Interviewer: How does a binder grip a surface that mixes greasy side chains, exposed loop backbone and a positively charged helix? That is the problem on UDP-3-O-(3-hydroxymyristoyl)glucosamine N-acyltransferase from an Acidobacteriota bacterium.

The target is: MEIGANTTIDRGALDATVIGRGVKIDNLVHIGHNVIIGENVVIAALTGISGSSIIEKDTVCGGQVGIADHVRVEEGAILGAQCGVPSKKVIRGKGVVFWGTPARPLQQYLKELAVLARMAKKS

The starting three-helix minibinder is: GINDLVEATAEDPLQTLKQITKDPKFMRRLAQRIINTINAPDDYSELSEDDEKYVKELRRKLAKRLRRKVKEYLQ

The predicted pose of the binder on its target:
């Protein structure tokens, strides 16, 4: 387990925050109270994880991700940088790839991005 | 334009993780999972023909850029 500089981990009640083996947490990350982080999770810089959220093993979290409270991210997910995951959301499915704010499947994000870019160009 | 979207999207997943992992095999696997997701079949039935063309071009360029970025990281 590696934890970067200026990363903060809130203490909760007994057994409140659990960080699994092989986890790598970059600089300037905030881990809220009662958070569970599974084995081999990687969290890039400037990401915040609010309380009572569960990040299952092998998940990869890009930088500047905002995970709200009571979120569950299922095993092996990839959250792209600057994702926002709203309160009580379940990122469901093994090895899913989510992007954007609010976070959604990468293919959907790309379609939305393309449509918006074309609309703006037409202005 | 489309090139800016490709650069921004490709930069984020590899740039933010390269320093903390320091593992070329991990970075390659990660990039490949993202590429596979981009290339998977999708439903374009709700898009105009022009929007469909644009998103397909975005996907193609993004996958190409991610492959190039992985090669650069392994040097």
């Amino acid at each position: 387990m590696e934890i970067g500089a200026n990363t903060t981990i809130d203490r909760g009640a007994l057994d409140a925050t659990v960080i699994g083996r092989g986890v790598k947490i970059d600089n300037l990350v905030h881990i809220g109270h009662n958070v569970i982080i599974g084995e081999n999770v990687v969290i890039a810089a400037l990401t915040g994880i609010s309380g009572s959220s569960i990040i299952e093993k092998d998940t990869v979290c890009g930088g500047q991700v905002g995970i709200a409270d009571h979120v569950r991210v299922e095993e092996g997910a990839i959250l792209g940088a600057q994702c926002g995951v709203p309160s009580k959301k379940v990122i469901r499915g093994k090895g899913v790839v989510f992007w954007g704010t609010p976070a959604r499947p990468l293919q959907q994000y790309l379609k939305e991005l393309a449509v918006l870019a074309r609309m703006a160009k037409k202005s | 334009g489309i090139n800016d979207l490709v650069e921004a999207t490709a930069e984020d997943p590899l740039q933010t993780l390269k320093q903390i992992t320091k593992d070329p095999k991990f970075m390659r696997r990660l990039a490949q999972r993202i590429i596979n997701t981009i290339n998977a079949p999708d439903d374009y039935s709700e898009l105009s023909e022009d929007d469909e063309k644009y998103v397909k071009e975005l996907r193609r360029k993004l996958a190409k850029r991610l492959r190039r970025k992985v090669k650069e990281y392994l040097q």

Designer: All structures and binding effects here are computed, and none has been checked by experiment. Each variant is compared with the working design, the best so far.

Interviewer: What happens to binding with D to F at position 42?

Designer: It's predicted to be roughly unchanged. This loop residue still touches target Q107 and K111 but loses its salt bridge to K111; the ring may compensate. The starting design stays.

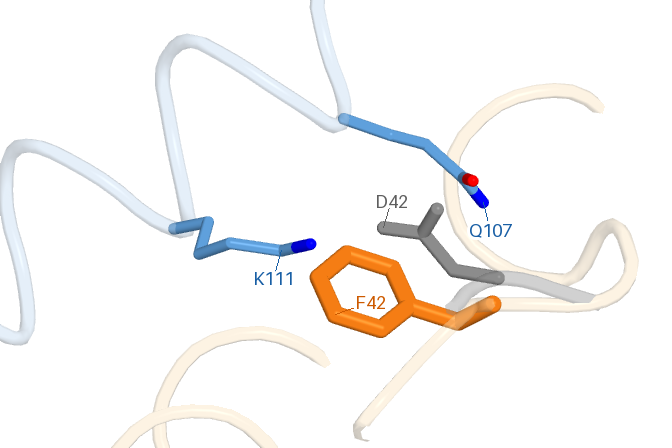
D to F at position 42 beside target Q107 and K111, with the old side chain gray, the new orange and the target blue. Dashes in these pictures mark polar contacts in a single prediction; a bond that most other predictions lack is treated as absent in the text.

Interviewer: Is binding better or worse with L to M at position 17 plus T to F at position 37?

Designer: Worse, the prediction says. M17 adds target V42, and F37 adds target V96 and P105, but binder I34 leaves target W99. Touching more residues needn't mean fitting better.

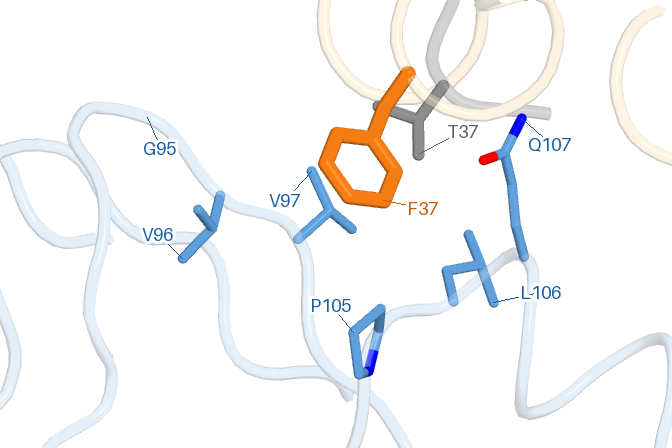
T to F at position 37, near target V96, V97, P105 and L106.

Interviewer: I'm considering ordering Y to H at position 73. How does it compare?

Designer: About the same, as modelled. Neither side chain at this third-helix position keeps hold of the target.

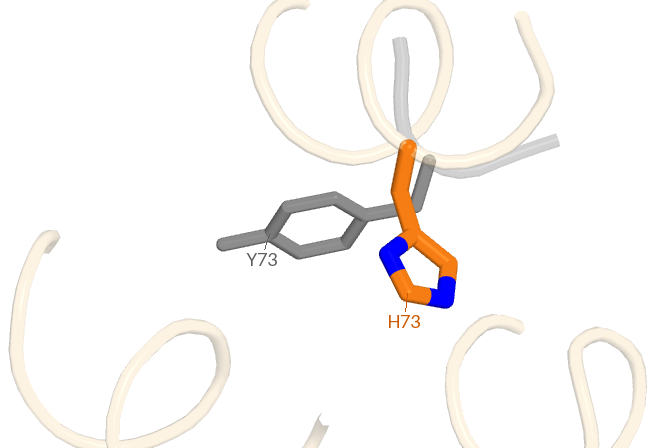
Y to H at position 73, with no target residue close enough to draw.

Interviewer: What happens with R to E at position 33?

Designer: Predicted binding weakens. From the second helix, arginine hydrogen-bonds to the backbone of target G76 and G95. Glutamate still touches target I78 but cannot donate those bonds.

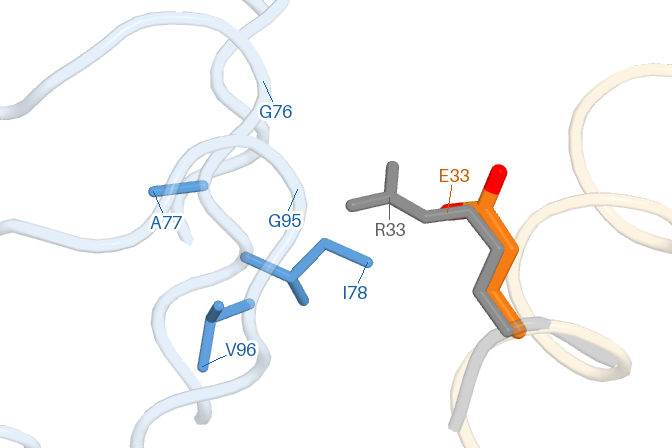
R to E at position 33, near target G76, I78 and G95.

Interviewer: Better or worse with D to F at position 42 plus R to F at position 59?

Designer: Better, by prediction, and this becomes the working design. On the third helix, F59 rests against target Q107 and L110, which arginine only grazes. Since the swap at 42 is neutral alone, F59 probably supplies the gain, perhaps jointly with F42.

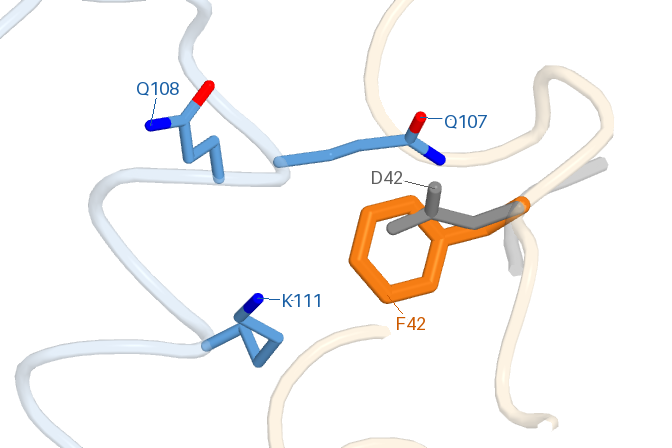
D to F at position 42, near target Q107, Q108 and K111.

Interviewer: Suppose I order A to W at position 40?

Designer: Expect binding to drop sharply. This loop alanine makes a backbone hydrogen bond to target Q107. Tryptophan may be too bulky here, but the variant can't be placed reliably, so that is a guess.

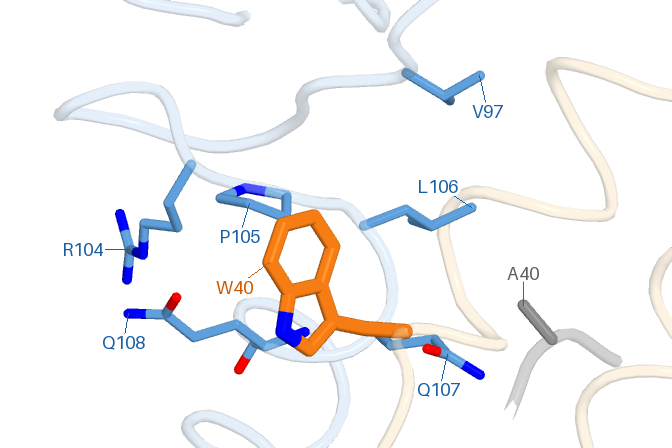
A to W at position 40, laid onto the earlier pose near target P105, L106 and Q107.

Interviewer: What does R to K at position 28 do?

Designer: Modelled binding gets much weaker. Neither residue steadily touches the target from this second-helix position. Elsewhere, binder P13 loses target A81 and W99, and binder R33 its bond to target G95, but the contacts don't explain why.

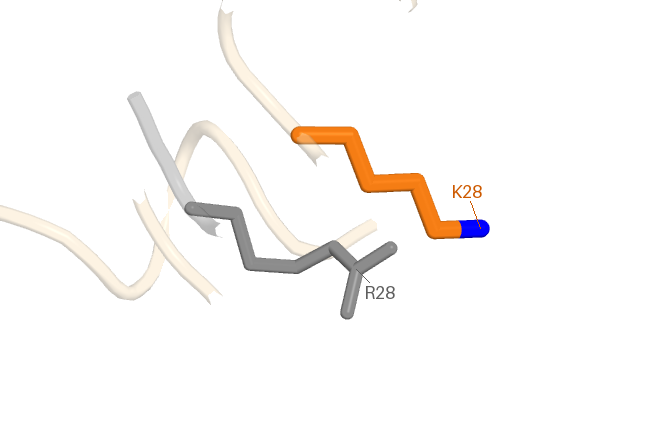
R to K at position 28, with no target residue within drawing range.

Interviewer: Does binding get better or worse with F to M at position 26?

Designer: Better, the model suggests, so M26 joins the working design. Phenylalanine leans on target V60 from the second helix, whereas methionine only brushes target V42 and V60. Binder D12 gains packing and a hydrogen bond with target W99, so the benefit may be indirect.

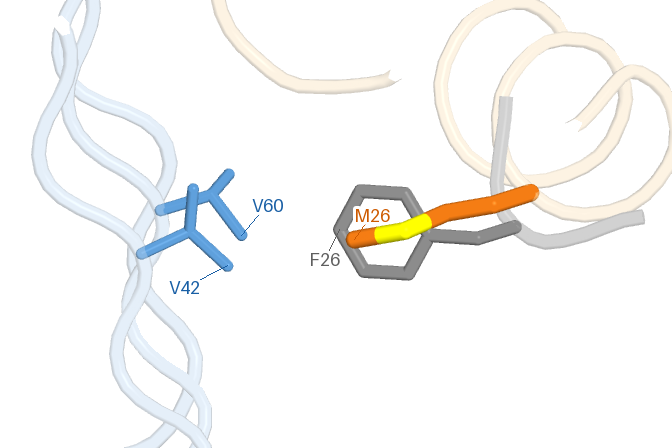
F to M at position 26, beside target V42 and V60.

Interviewer: And if I order I to F at position 20?

Designer: Predicted binding drops. This first-helix isoleucine nestles among target V42, V60, C61 and G62. Phenylalanine keeps only V42, suggesting that shape matters as well as greasiness.

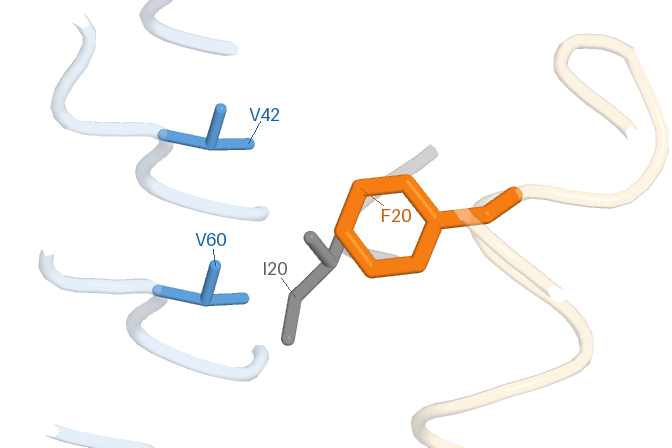
I to F at position 20 near target V42 and V60, with the old binder laid onto the new pose.

Interviewer: What happens with F to D at position 59?

Designer: Binding is predicted to be far weaker. The ring covers target Q107 and L110, while aspartate hardly reaches L110. A short, charged group probably makes a poor partner for that leucine.

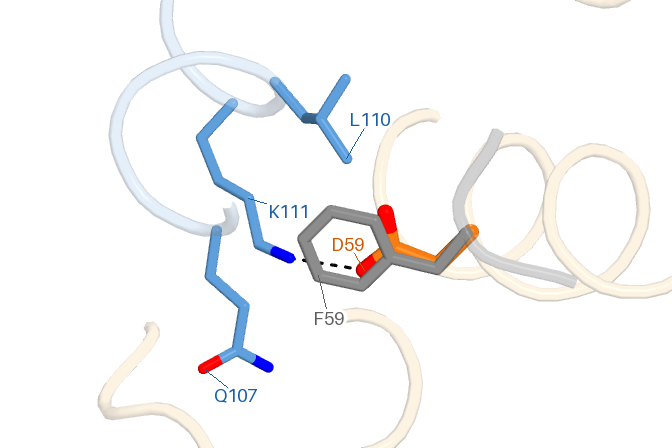
F to D at position 59, near target Q107, L110 and K111.

Interviewer: Better or worse with D to W at position 12 plus Q to T at position 19?

Designer: Much worse, as computed. In the first helix, W12 trades the hydrogen bond with target W99 for contact with target A81 and Q82. The shorter T19 loses glutamine's bond to the backbone of target G63. Either loss could matter.

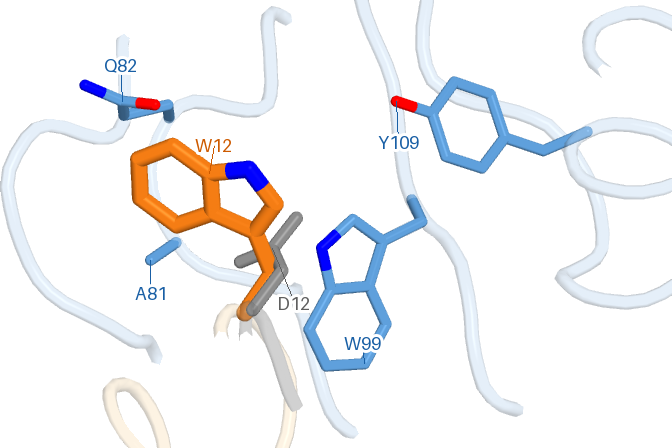
D to W at position 12, near target A81, Q82 and W99.

Interviewer: I'm weighing F to Y at position 42 with L to Y at position 62. How does that compare?

Designer: Worse; expected binding drops. Y42 retains target Q107 and K111, and Y62 retains target L110, so local contacts explain little. Farther away, binder D12 lets go of target W99.

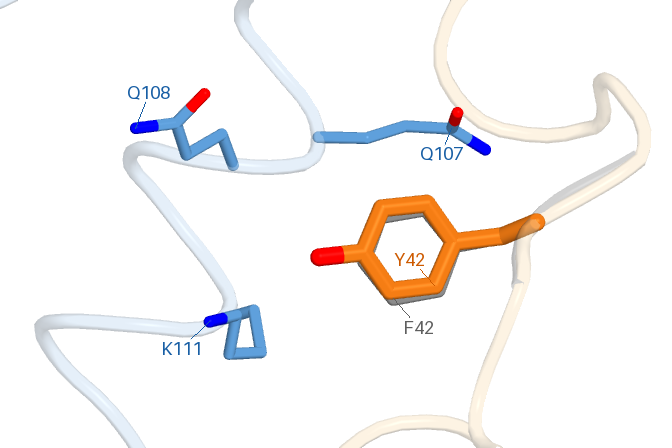
F to Y at position 42, near target Q107, Q108 and K111.

Interviewer: What comes of I to F at position 34 with T to L at position 37?

Designer: Much weaker predicted binding. F34 reaches target I78 and V97 as well as W99, while L37 loses target L106. Some first-helix contacts also disappear, so extra bulk on the second helix may shift the binder.

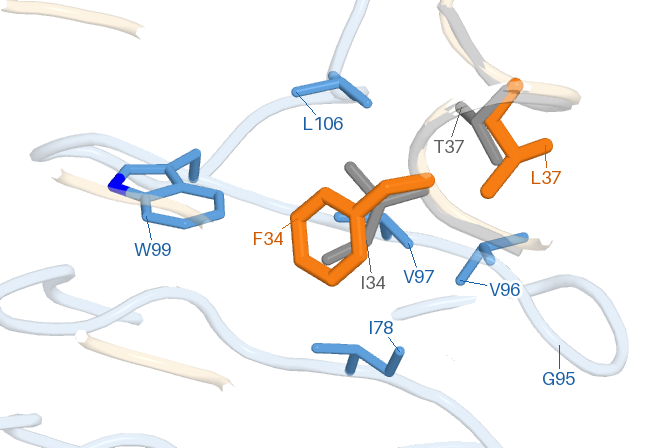
I to F at position 34 and T to L at position 37, near target I78, V97, W99 and L106.

Interviewer: Is R to A at position 33 better or worse?

Designer: Far worse, by prediction. Alanine loses the bonds to target G76 and G95 and scarcely reaches target I78. Together with the glutamate result, this suggests that arginine's hydrogen bonds and its length both count.

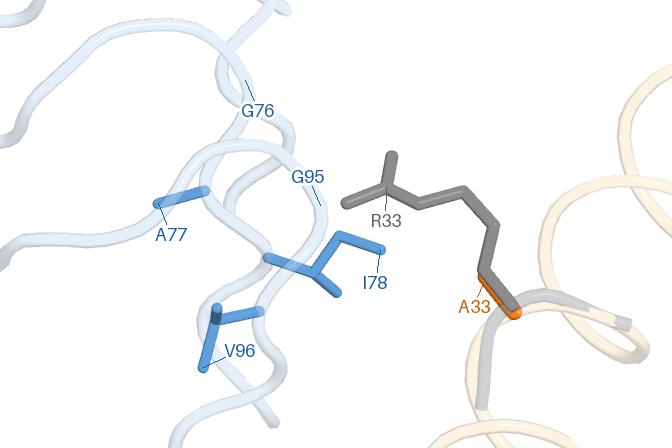
R to A at position 33, near target G76, I78 and G95.

Interviewer: What if I order M to Q at position 26?

Designer: Expect about the same binding, so M26 stays. Methionine's light touch on target V42 and V60 disappears with glutamine. Perhaps the earlier gain comes from removing the ring.

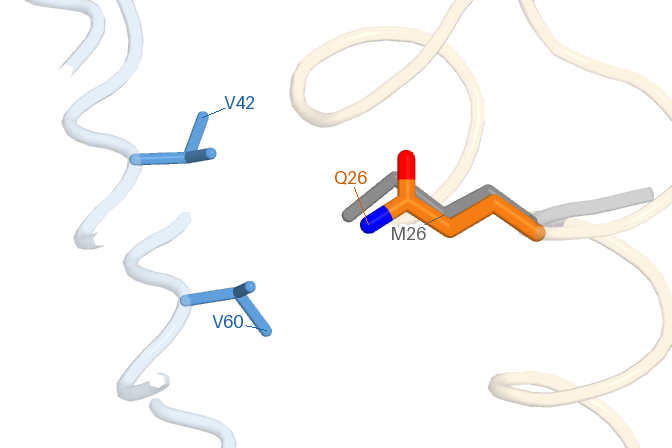
M to Q at position 26, beside target V42 and V60.

Interviewer: What happens with R to F at position 33 plus F to V at position 42?

Designer: Computed binding falls steeply. F33 lies against target I78 and G95 without arginine's hydrogen bonds, while the valine still meets target Q107 and K111. The lost bonds are a plausible cause, though the swaps aren't separated.

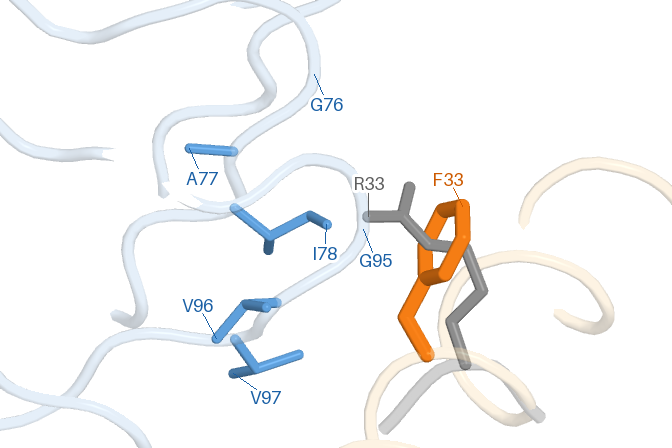
R to F at position 33, near target G76, I78 and G95.

Interviewer: Better or worse with F to L at position 42 plus V to I at position 55?

Designer: Worse, in the model. Both keep their partners, including target K111. However, binder D51 loses target V115 and binder L58 loses target L110, hinting that the third helix sits differently.

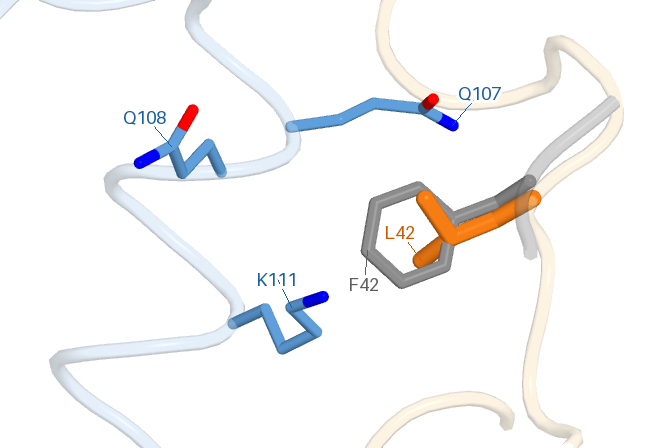
F to L at position 42, near target Q107, Q108 and K111.

Interviewer: I might order F to G at position 42 with D to E at position 50. How does it fare?

Designer: Worse; predicted binding drops. The longer E50 forms a salt bridge with target R118, but glycine loses target K111 and only skims Q107. Lost packing or a looser loop may outweigh the new bridge.

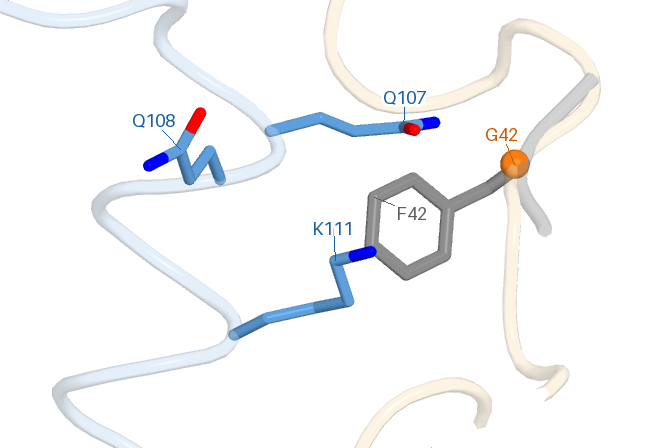
F to G at position 42, near target Q107, Q108 and K111.

Interviewer: Which design is best overall?

Designer: The one carrying D to F at position 42, R to F at position 59 and F to M at position 26. It is predicted to bind far better than the start, with a confidently modelled interface.

Its sequence is: GINDLVEATAEDPLQTLKQITKDPKMMRRLAQRIINTINAPFDYSELSEDDEKYVKELFRKLAKRLRRKVKEYLQ

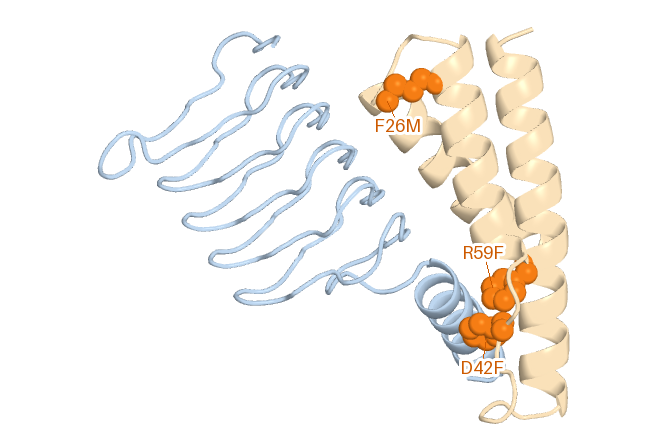
The final complex, with the target pale blue, the binder pale orange and side chains that differ from the start as orange spheres.

Interviewer: So what does this target want from a binder?

Designer: Along the target's loops, the predictions favor hydrogen bonds: binder R33 to the backbone of G76 and G95, and probably binder D12 and Q19 to target W99 and G63. They favor isoleucine at 20 against the patch around target V60. On the target's helix, they favor a hydrophobic ring at binder position 59 over L110. Phenylalanine at 42 is worth keeping, though its replacements all come paired with other swaps.

Position 26 does well with flexible methionine or glutamine. The predictions discourage rings at 20 and 40, aspartate at 59, replacing R33 and, less certainly, added bulk at 34 and 37. They also favor keeping binder R28, where even a conservative swap outside the interface appears costly.